The target is a PPOX class F420-dependent oxidoreductase.

Target sequence: MSVSSLTEERFISITTYKRDGSTASTAVWVMSDDERRLLVRTGAQTWKAKRIRRDPRVLVAASSASGKEKGPQIPGKARFLDPSEGPLVEQLADRKYGFLKKLSDGSIRLTSMIKRKQPEFVYLEITDRDEAGAEAGQQQV

Starting nanobody sequence: EVQLVESGGGVVQPGGSLRLSCVASRINIKKHSMAWYRQTPGNQRDWLATILAGDDTFYADSVKGRFTVSRDNAKNTVYLQMNSLRPEDTALYYCRDVPRNYWGQGTLVTVSS

Co-folded model of the target and the binder:
């Protein structure tokens, strides 16, 4: 099953790996500009972002807004997008989430003014991951 | 070998128009998202416009209303119509096939008063 099966989902769960091999999962918004990739906006200082910098393996699944998974976990690999692609991801999110994104962005702006700290986002591309065989390569063949 | 070849760049006065073309070979772009970027010396490439496989379009704020991305799948070609050009639009313009991350070599646009 491919990450492309999740492009129409309202929310996905993204599961990241901790250093000890255990996992953590969170619900995120999901966007796509092409069926072969998922796009995600997240805070630059979140634990998921820090974990992905170390270990780009992720599991993604259809999810409720609260994080209850609604289907199978799909192996993916996450990559940080160049900041110049951020505006595209923001526009895709604007189109998909509409008023909810306006409310979310407004709340973030208010919090930033109160704390005198600018919000900092990073953007992820999630594509399909070969199972464990990709790590070993094609040495047997 | 997959290639994207941009053309249509040139020298134009402020307020003028140009149409850029990006012809793809050895891939079919019909079901691909395609995008345009530009780059000035010493800077990162800036995203300008994307056309999805379903022909929805998205534009950077700096070009919205002035630039239009389109495609002709029969010619395997993507276009960028650039109107109301300004000196700050001077750059090397690149076409990108998003799913395969292929880039052309670029076409130069110079807007000079």
């Amino acid at each position: 099953m491919s990450v492309s099966s999740l492009t129409e989902e309202r929310f996905i769960s993204i599961t990241t790996y901790k250093r000890d091999g255990s996992t953590a999962s969170t619900a995120v918004w999901v966007m796509s500009d092409d069926e072969r990739r998922l796009l995600v906006r997240t805070g630059a200082q979140t634990w998921k972002a820090k974990r992905i910098r170390r270990d780009p393996r992720v599991l993604v699944a259809a999810s409720s807004a609260s994080g209850k998974e609604k289907g199978p976990q799909i192996p993916g690999k996450a990559r940080f997008l160049d900041p110049s692609e951020g505006p595209l991801v923001e526009q895709l999110a604007d189109r998909k989430y509409g008023f909810l994104k306006k409310l979310s962005d407004g709340s973030i702006r208010l919090t930033s003014m109160i704390k005198r700290k600018q919000p900092e986002f990073v953007y992820l591309e999630i594509t399909d991951r070969d199972e464990a065989g990709a790590e070993a390569g094609q040495q047997q063949v | 070998e997959v290639q994207l070849v941009e053309s249509g760049g040139g020298v134009v006065q402020p307020g003028g128009s140009l149409r850029l073309s990006c012809v793809a070979s050895r891939i079919n772009i019909k079901k691909h998202s395609m995008a345009w970027y530009r780059q000035t010396p010493g800077n990162q490439r800036d995203w300008l416009a994307t056309i999805l496989a379903g022909d929805d379009t998205f534009y950077a704020d700096s070009v919205k209303g002035r630039f239009t991305v389109s495609r002709d799948n029969a010619k395997n070609t993507v276009y960028l119509q650039m109107n109301s050009l300004r000196p700050e639009d001077t750059a090397l313009y690149y076409c990108r096939d998003v799913p395969r991350n292929y880039w052309g070599q670029g076409t130069l646009v110079t807007v000079s008063s």

All structures and effects on binding described here come from computation rather than measurement.

## Candidate 1

Three edits fall in the binder's CDR2: T50->E, L52->R and D56->E. T50 grazes target L88, L52 rests against target D33, and D56 forms a salt bridge with target R95.

Predicted affinity falls steeply, and no reliable bound structure emerges, so the starting design remains the baseline. One possible cause is the charge at position 50, which would be costly to bury beside a target leucine.

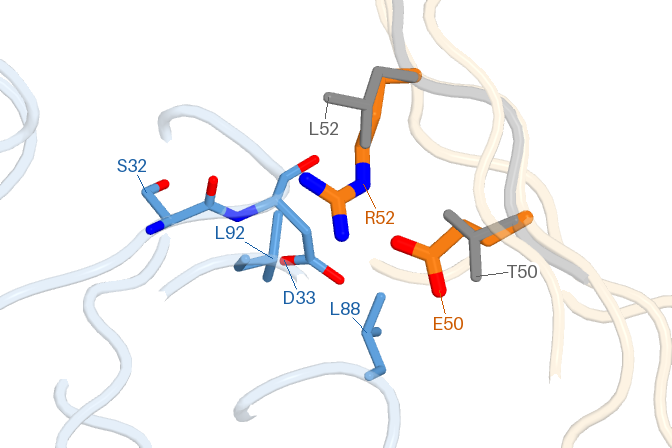
Edits L52->R and T50->E near target S32, D33, L88 and L92, with old side chains gray, new ones orange and target residues blue. The close-ups each come from a single predicted structure, whose polar contacts are dashed; the text counts only contacts that most of the models share.

## Candidate 2

The edits are S33->R, F58->L and R100->S. Binder S33, in CDR1, hydrogen-bonds to the backbone of target D33 and uses its own backbone to bond to target D34. F58 lies against the target's helical L88, L92 and R95, while R100 sits near the like charge of target R36.

This is a much poorer predicted binder, with no dependable placement on the target. Arginine may be too large for the serine's niche, and leucine may cover the helix less fully than an aromatic ring.

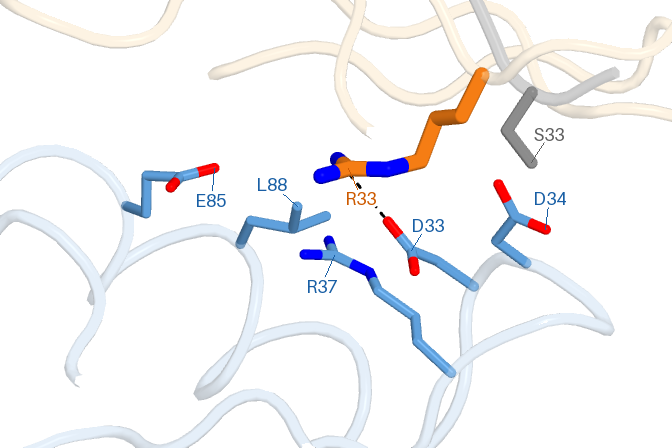
Edit S33->R with target D33, D34, R37, E85 and L88.

## Candidate 3

H32->R in CDR1 accompanies P99->R in CDR3. The histidine lightly touches target loop residues D34 and R36, and the proline rests on that same D34.

Predicted affinity rises sharply, and this candidate becomes the baseline. R99 forms a salt bridge with target D34, although it also lies against the positive target R36. R32 makes no lasting contact. The binder loses the S33 backbone bond and the D56 salt bridge, but R100 no longer sits near target R36. The new charge pair is the likeliest source of the gain, though neither edit is tested alone.

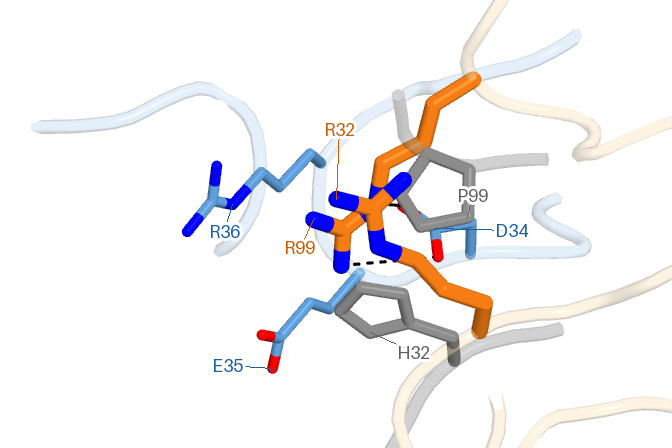
Edits P99->R and H32->R with target D34, E35 and R36.

## Candidate 4

Each CDR receives an edit: N28->S, T57->A and V98->L. N28 has no stable partner, the backbone of T57 hydrogen-bonds to target R95, and V98 leans on target D34.

The combination is computed to be favorable and is carried forward. L98 still meets target D34 and adds a backbone hydrogen bond to target R36, while S28 and A57 make no steady contact. In the framework, Y37 gains a hydrogen bond to target E85, and D46 settles against target S84, near the like charge of target D82. Binder W47 leaves target Q91, and R99 moves off target R36. Leucine may seat CDR3 better, but the credit belongs to the whole set.

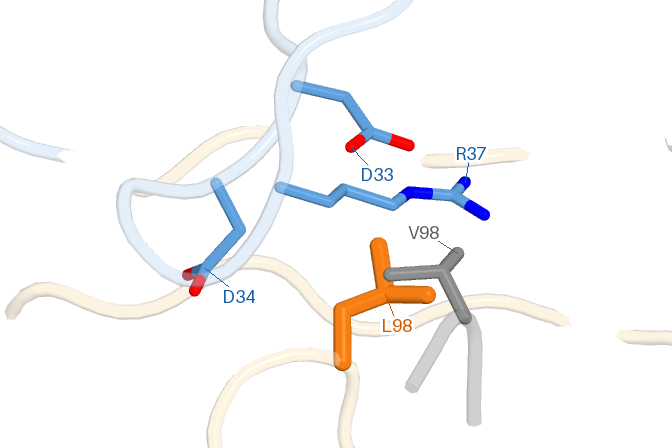
Edit V98->L with target D33, D34 and R37.

## Candidate 5

G54->N and D55->G alter neighboring CDR2 residues, neither in steady contact with the target.

Predicted affinity is essentially unchanged, and the baseline stays. The new residues also find no partner, although binder S33 regains its backbone bond to target D34. These positions probably tolerate change because they lie outside the interface.

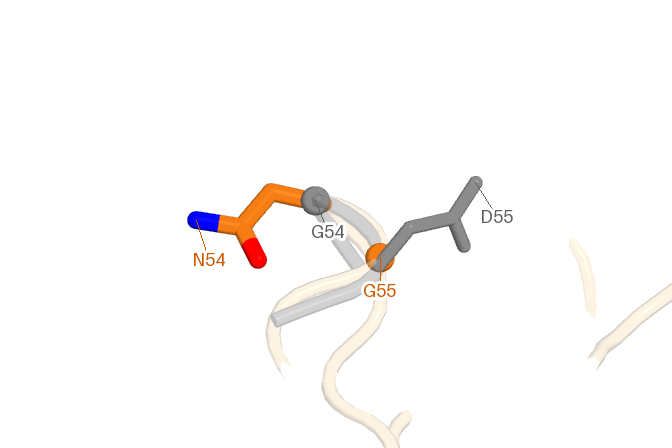
Edits G54->N and D55->G, with no target residue near enough to draw.

## Candidate 6

Here the edits are S33->T, D55->G and N101->S. S33 hydrogen-bonds to the backbone of target D33, D55 has no regular partner, and N101 lies against target R36.

The set is predicted to diminish binding greatly and gives no trustworthy complex. Since D55->G is tolerated in candidate 5, suspicion falls on the other two. Threonine keeps the hydroxyl but adds a methyl group that may crowd the target loop, while serine at 101 may fall short of target R36.

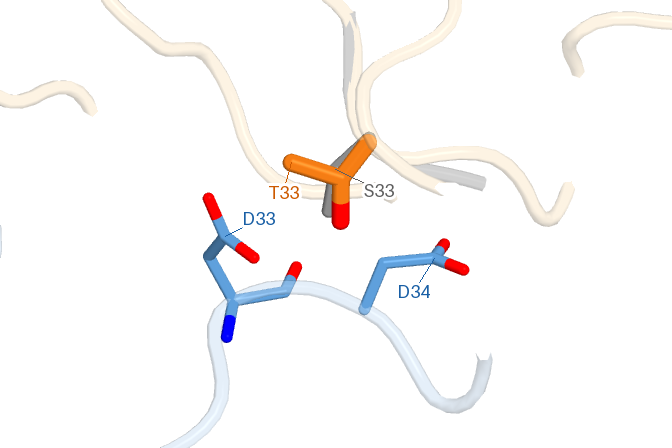
Edit S33->T with target D33 and D34.

## Candidate 7

This candidate combines R32->W, F58->T and L98->K. R32 brushes target D34, F58 covers target L88, Q91, L92 and R95, and L98 contacts target D34 and R36.

Predicted affinity is far lower, and the binder's position becomes uncertain. A small, polar threonine probably cannot replace the ring on the helix, though the bulky tryptophan or the charged lysine could also contribute.

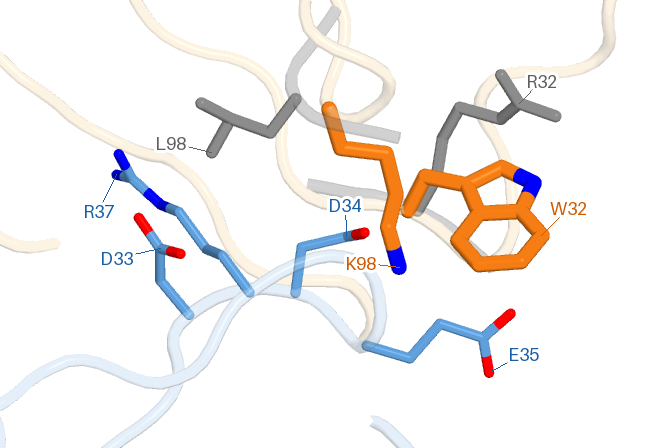
Edits L98->K and R32->W with target D33, D34, E35 and R37.

## Candidate 8

R96->Y and R99->H replace two CDR3 arginines. R96 forms a salt bridge with target E85 despite nearby target R36, R37 and R79. In this baseline, R99 pairs with both D34 and E35 of the target.

The pair is computed to be strongly unfavorable, leaving no well-defined complex. Tyrosine is neutral and histidine mostly so, which suggests that lost salt bridges are responsible.

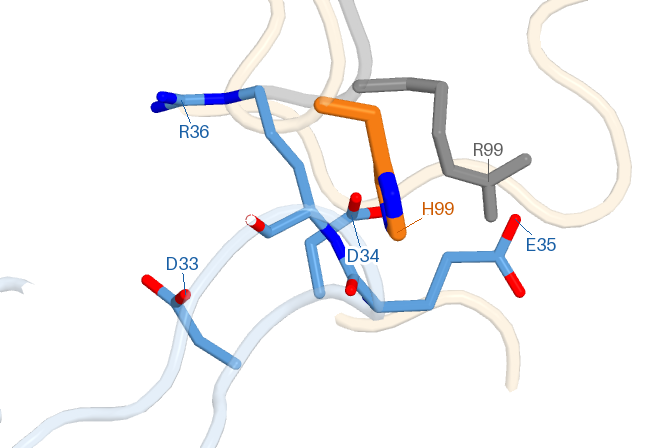
Edit R99->H with target D33, D34, E35 and R36.

## Candidate 9

R99->H now appears with D56->W and L98->Y. In the baseline, D56 again touches and forms a salt bridge with target R95. L98 meets target D34 and R36, and R99 bridges target D34 and E35.

The result is a far poorer predicted binder that cannot be placed with confidence. Losing charge pairs at both the target helix and the loop could explain this, as could crowding by the larger rings.

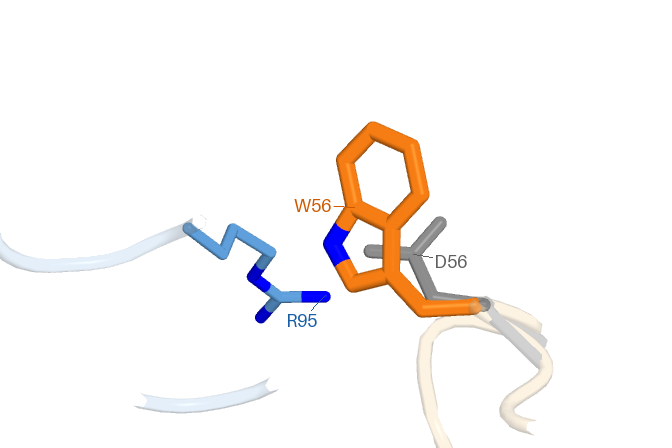
Edit D56->W with target R95.

## Candidate 10

The edits are R32->D and R99->G. R32 only skims target D34, whereas R99 pairs with target D34 and E35.

Predicted affinity falls a long way, and the binder shifts on the target. D32 gains a salt bridge to target R36 but sits near the negative target D34, and G99 scarcely reaches either. Binder L98 loses its contacts with both, while R100 approaches target R36. The acidic loop appears to need a positive partner, and the new salt bridge does not seem to compensate.

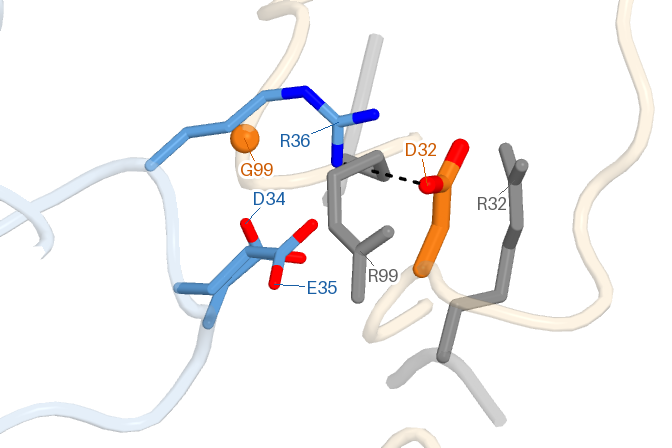
Edits R99->G and R32->D with target D34, E35 and R36.

## Candidate 11

R32->N joins L52->Q and Y59->H. R32 grazes target D34, L52 rests on target D33, and the backbone of Y59 hydrogen-bonds to target Q91.

Predicted affinity is lower, so the baseline holds. N32 and H59 preserve the old contacts, and Q52 hydrogen-bonds to the backbone of target D33. Binder S33 and A57 gain backbone bonds, while D56 loses its packing against target R95. The contacts do not readily explain the decline: extra hydrogen bonds need not improve a design.

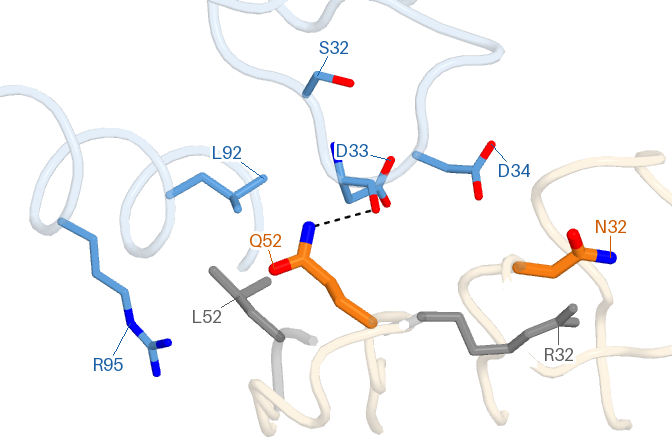
Edits L52->Q and R32->N with target S32, D33, D34, L92 and R95.

## Candidate 12

L52->Q returns alongside Y59->T and R96->E. L52 touches target D33, Y59 bonds through its backbone to target Q91, and R96 pairs with target E85.

These edits are predicted to diminish binding severely, and the binder docks differently. Q52 now hydrogen-bonds to target E69 and the backbone of target Q73, E96 just reaches target P75, and T59 has no stable partner. Reversing the charge that faces target E85 plausibly destabilizes the original arrangement.

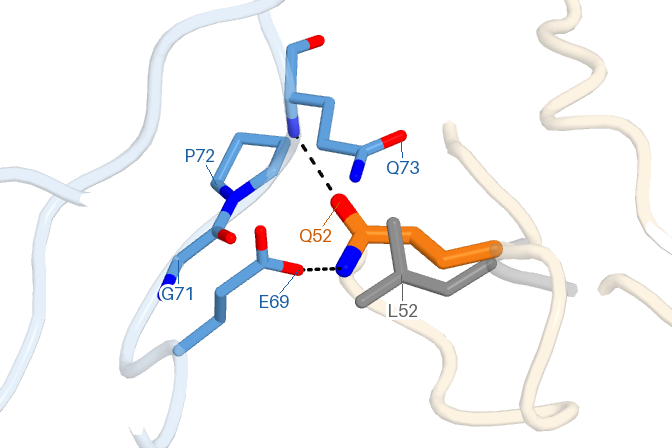
Edit L52->Q with target E69, G71, P72 and Q73.

## Candidate 13

A53->I and G54->N in CDR2 come with R100->G in CDR3. None of the old residues contacts the target steadily.

This is a better predicted binder, and it becomes the baseline. The new residues make no steady contact either, but binder S33 recovers its packing and backbone bond with target D34. That bond also returns in candidate 5 without benefit, so the contacts offer little explanation. An indirect effect on loop shape is possible.

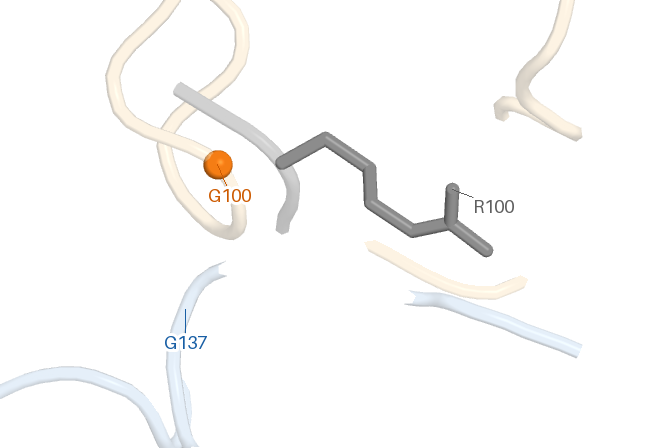
Edit R100->G with target G137.

## Candidate 14

The edits are R96->Q and R99->D. R96 forms a salt bridge with target E85, and R99 does so with target D34 and E35.

Predicted affinity is much lower, with no credible bound arrangement. Glutamine cannot form a salt bridge, and aspartate would probably be repelled by the acidic loop.

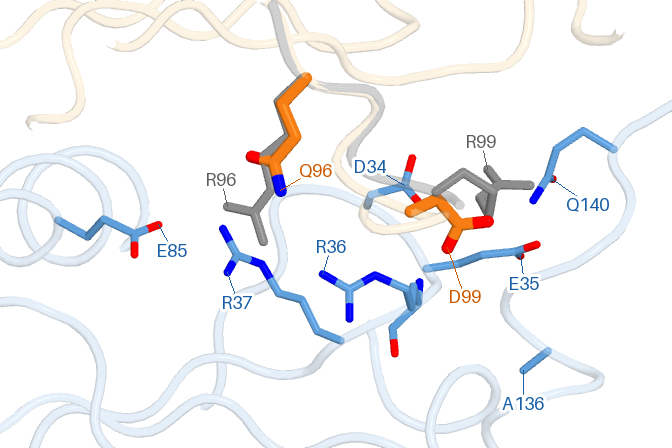
Edits R99->D and R96->Q with target residues including D34, E35, R36, R37 and E85.

## Candidate 15

This candidate carries F58->G, R96->Q and Y102->F. F58 spans target L88, Q91, L92 and R95, R96 pairs with target E85, and Y102 has no consistent contact.

The set is computed to be highly unfavorable, and the binding geometry is unresolved. Removing the ring at 58 and the charge at 96 probably matters more than losing the hydroxyl at 102.

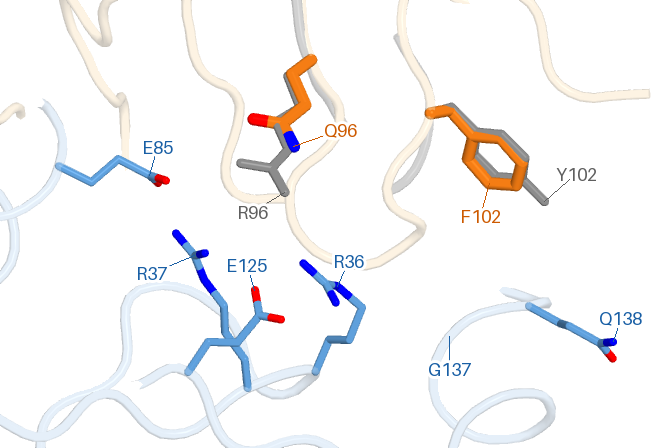
Edits R96->Q and Y102->F with target residues including R36, R37, E85 and E125.

## Candidate 16

K31->R in CDR1 is paired with D55->G in CDR2. Neither old residue has a steady target partner.

Predicted affinity stays about level, and the baseline is retained. R31 only brushes target D34, and G55 remains unengaged. Exchanging one positive residue for another at the rim apparently adds little.

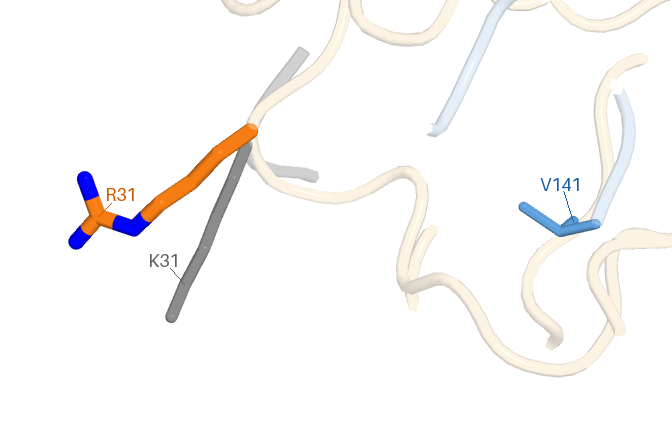
Edit K31->R with target V141.

## The resulting design

Candidate 13 is the best overall and a far better predicted binder than the starting design. It carries N28->S, H32->R, A53->I, G54->N, T57->A, V98->L, P99->R and R100->G.

Final sequence: EVQLVESGGGVVQPGGSLRLSCVASRISIKKRSMAWYRQTPGNQRDWLATILINDDAFYADSVKGRFTVSRDNAKNTVYLQMNSLRPEDTALYYCRDLRGNYWGQGTLVTVSS

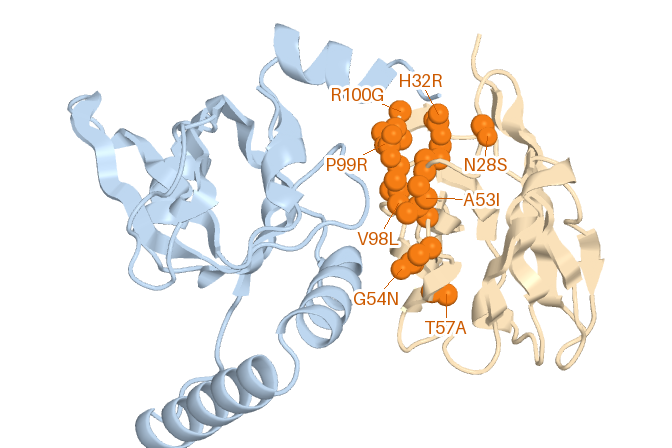
The final complex, with the target pale blue, the binder pale orange and side chains that differ from the start shown as orange spheres.

The predictions favor a binder that engages both the target's acidic loop and its neighboring helix. At the loop, they favor arginine at binder position 99 to pair with target D34 and E35, and a small serine at 33 to bond to the backbone of target D33. Leucines at 52 and 98 and asparagine at 101 supply the surrounding packing.

At the helix, they favor arginine at binder position 96 opposite target E85, and an aromatic ring at 58 over target L88 and L92. Binder Y37, W47 and D56 add a hydrogen bond, hydrophobic packing and a salt bridge, respectively. Binder positions 31, 54 and 55 appear tolerant.

The predictions argue against neutralizing or reversing the charge at 96 or 99, shrinking 58, or enlarging 33. Because every candidate combines edits, these preferences are inferred from recurring patterns rather than isolated effects.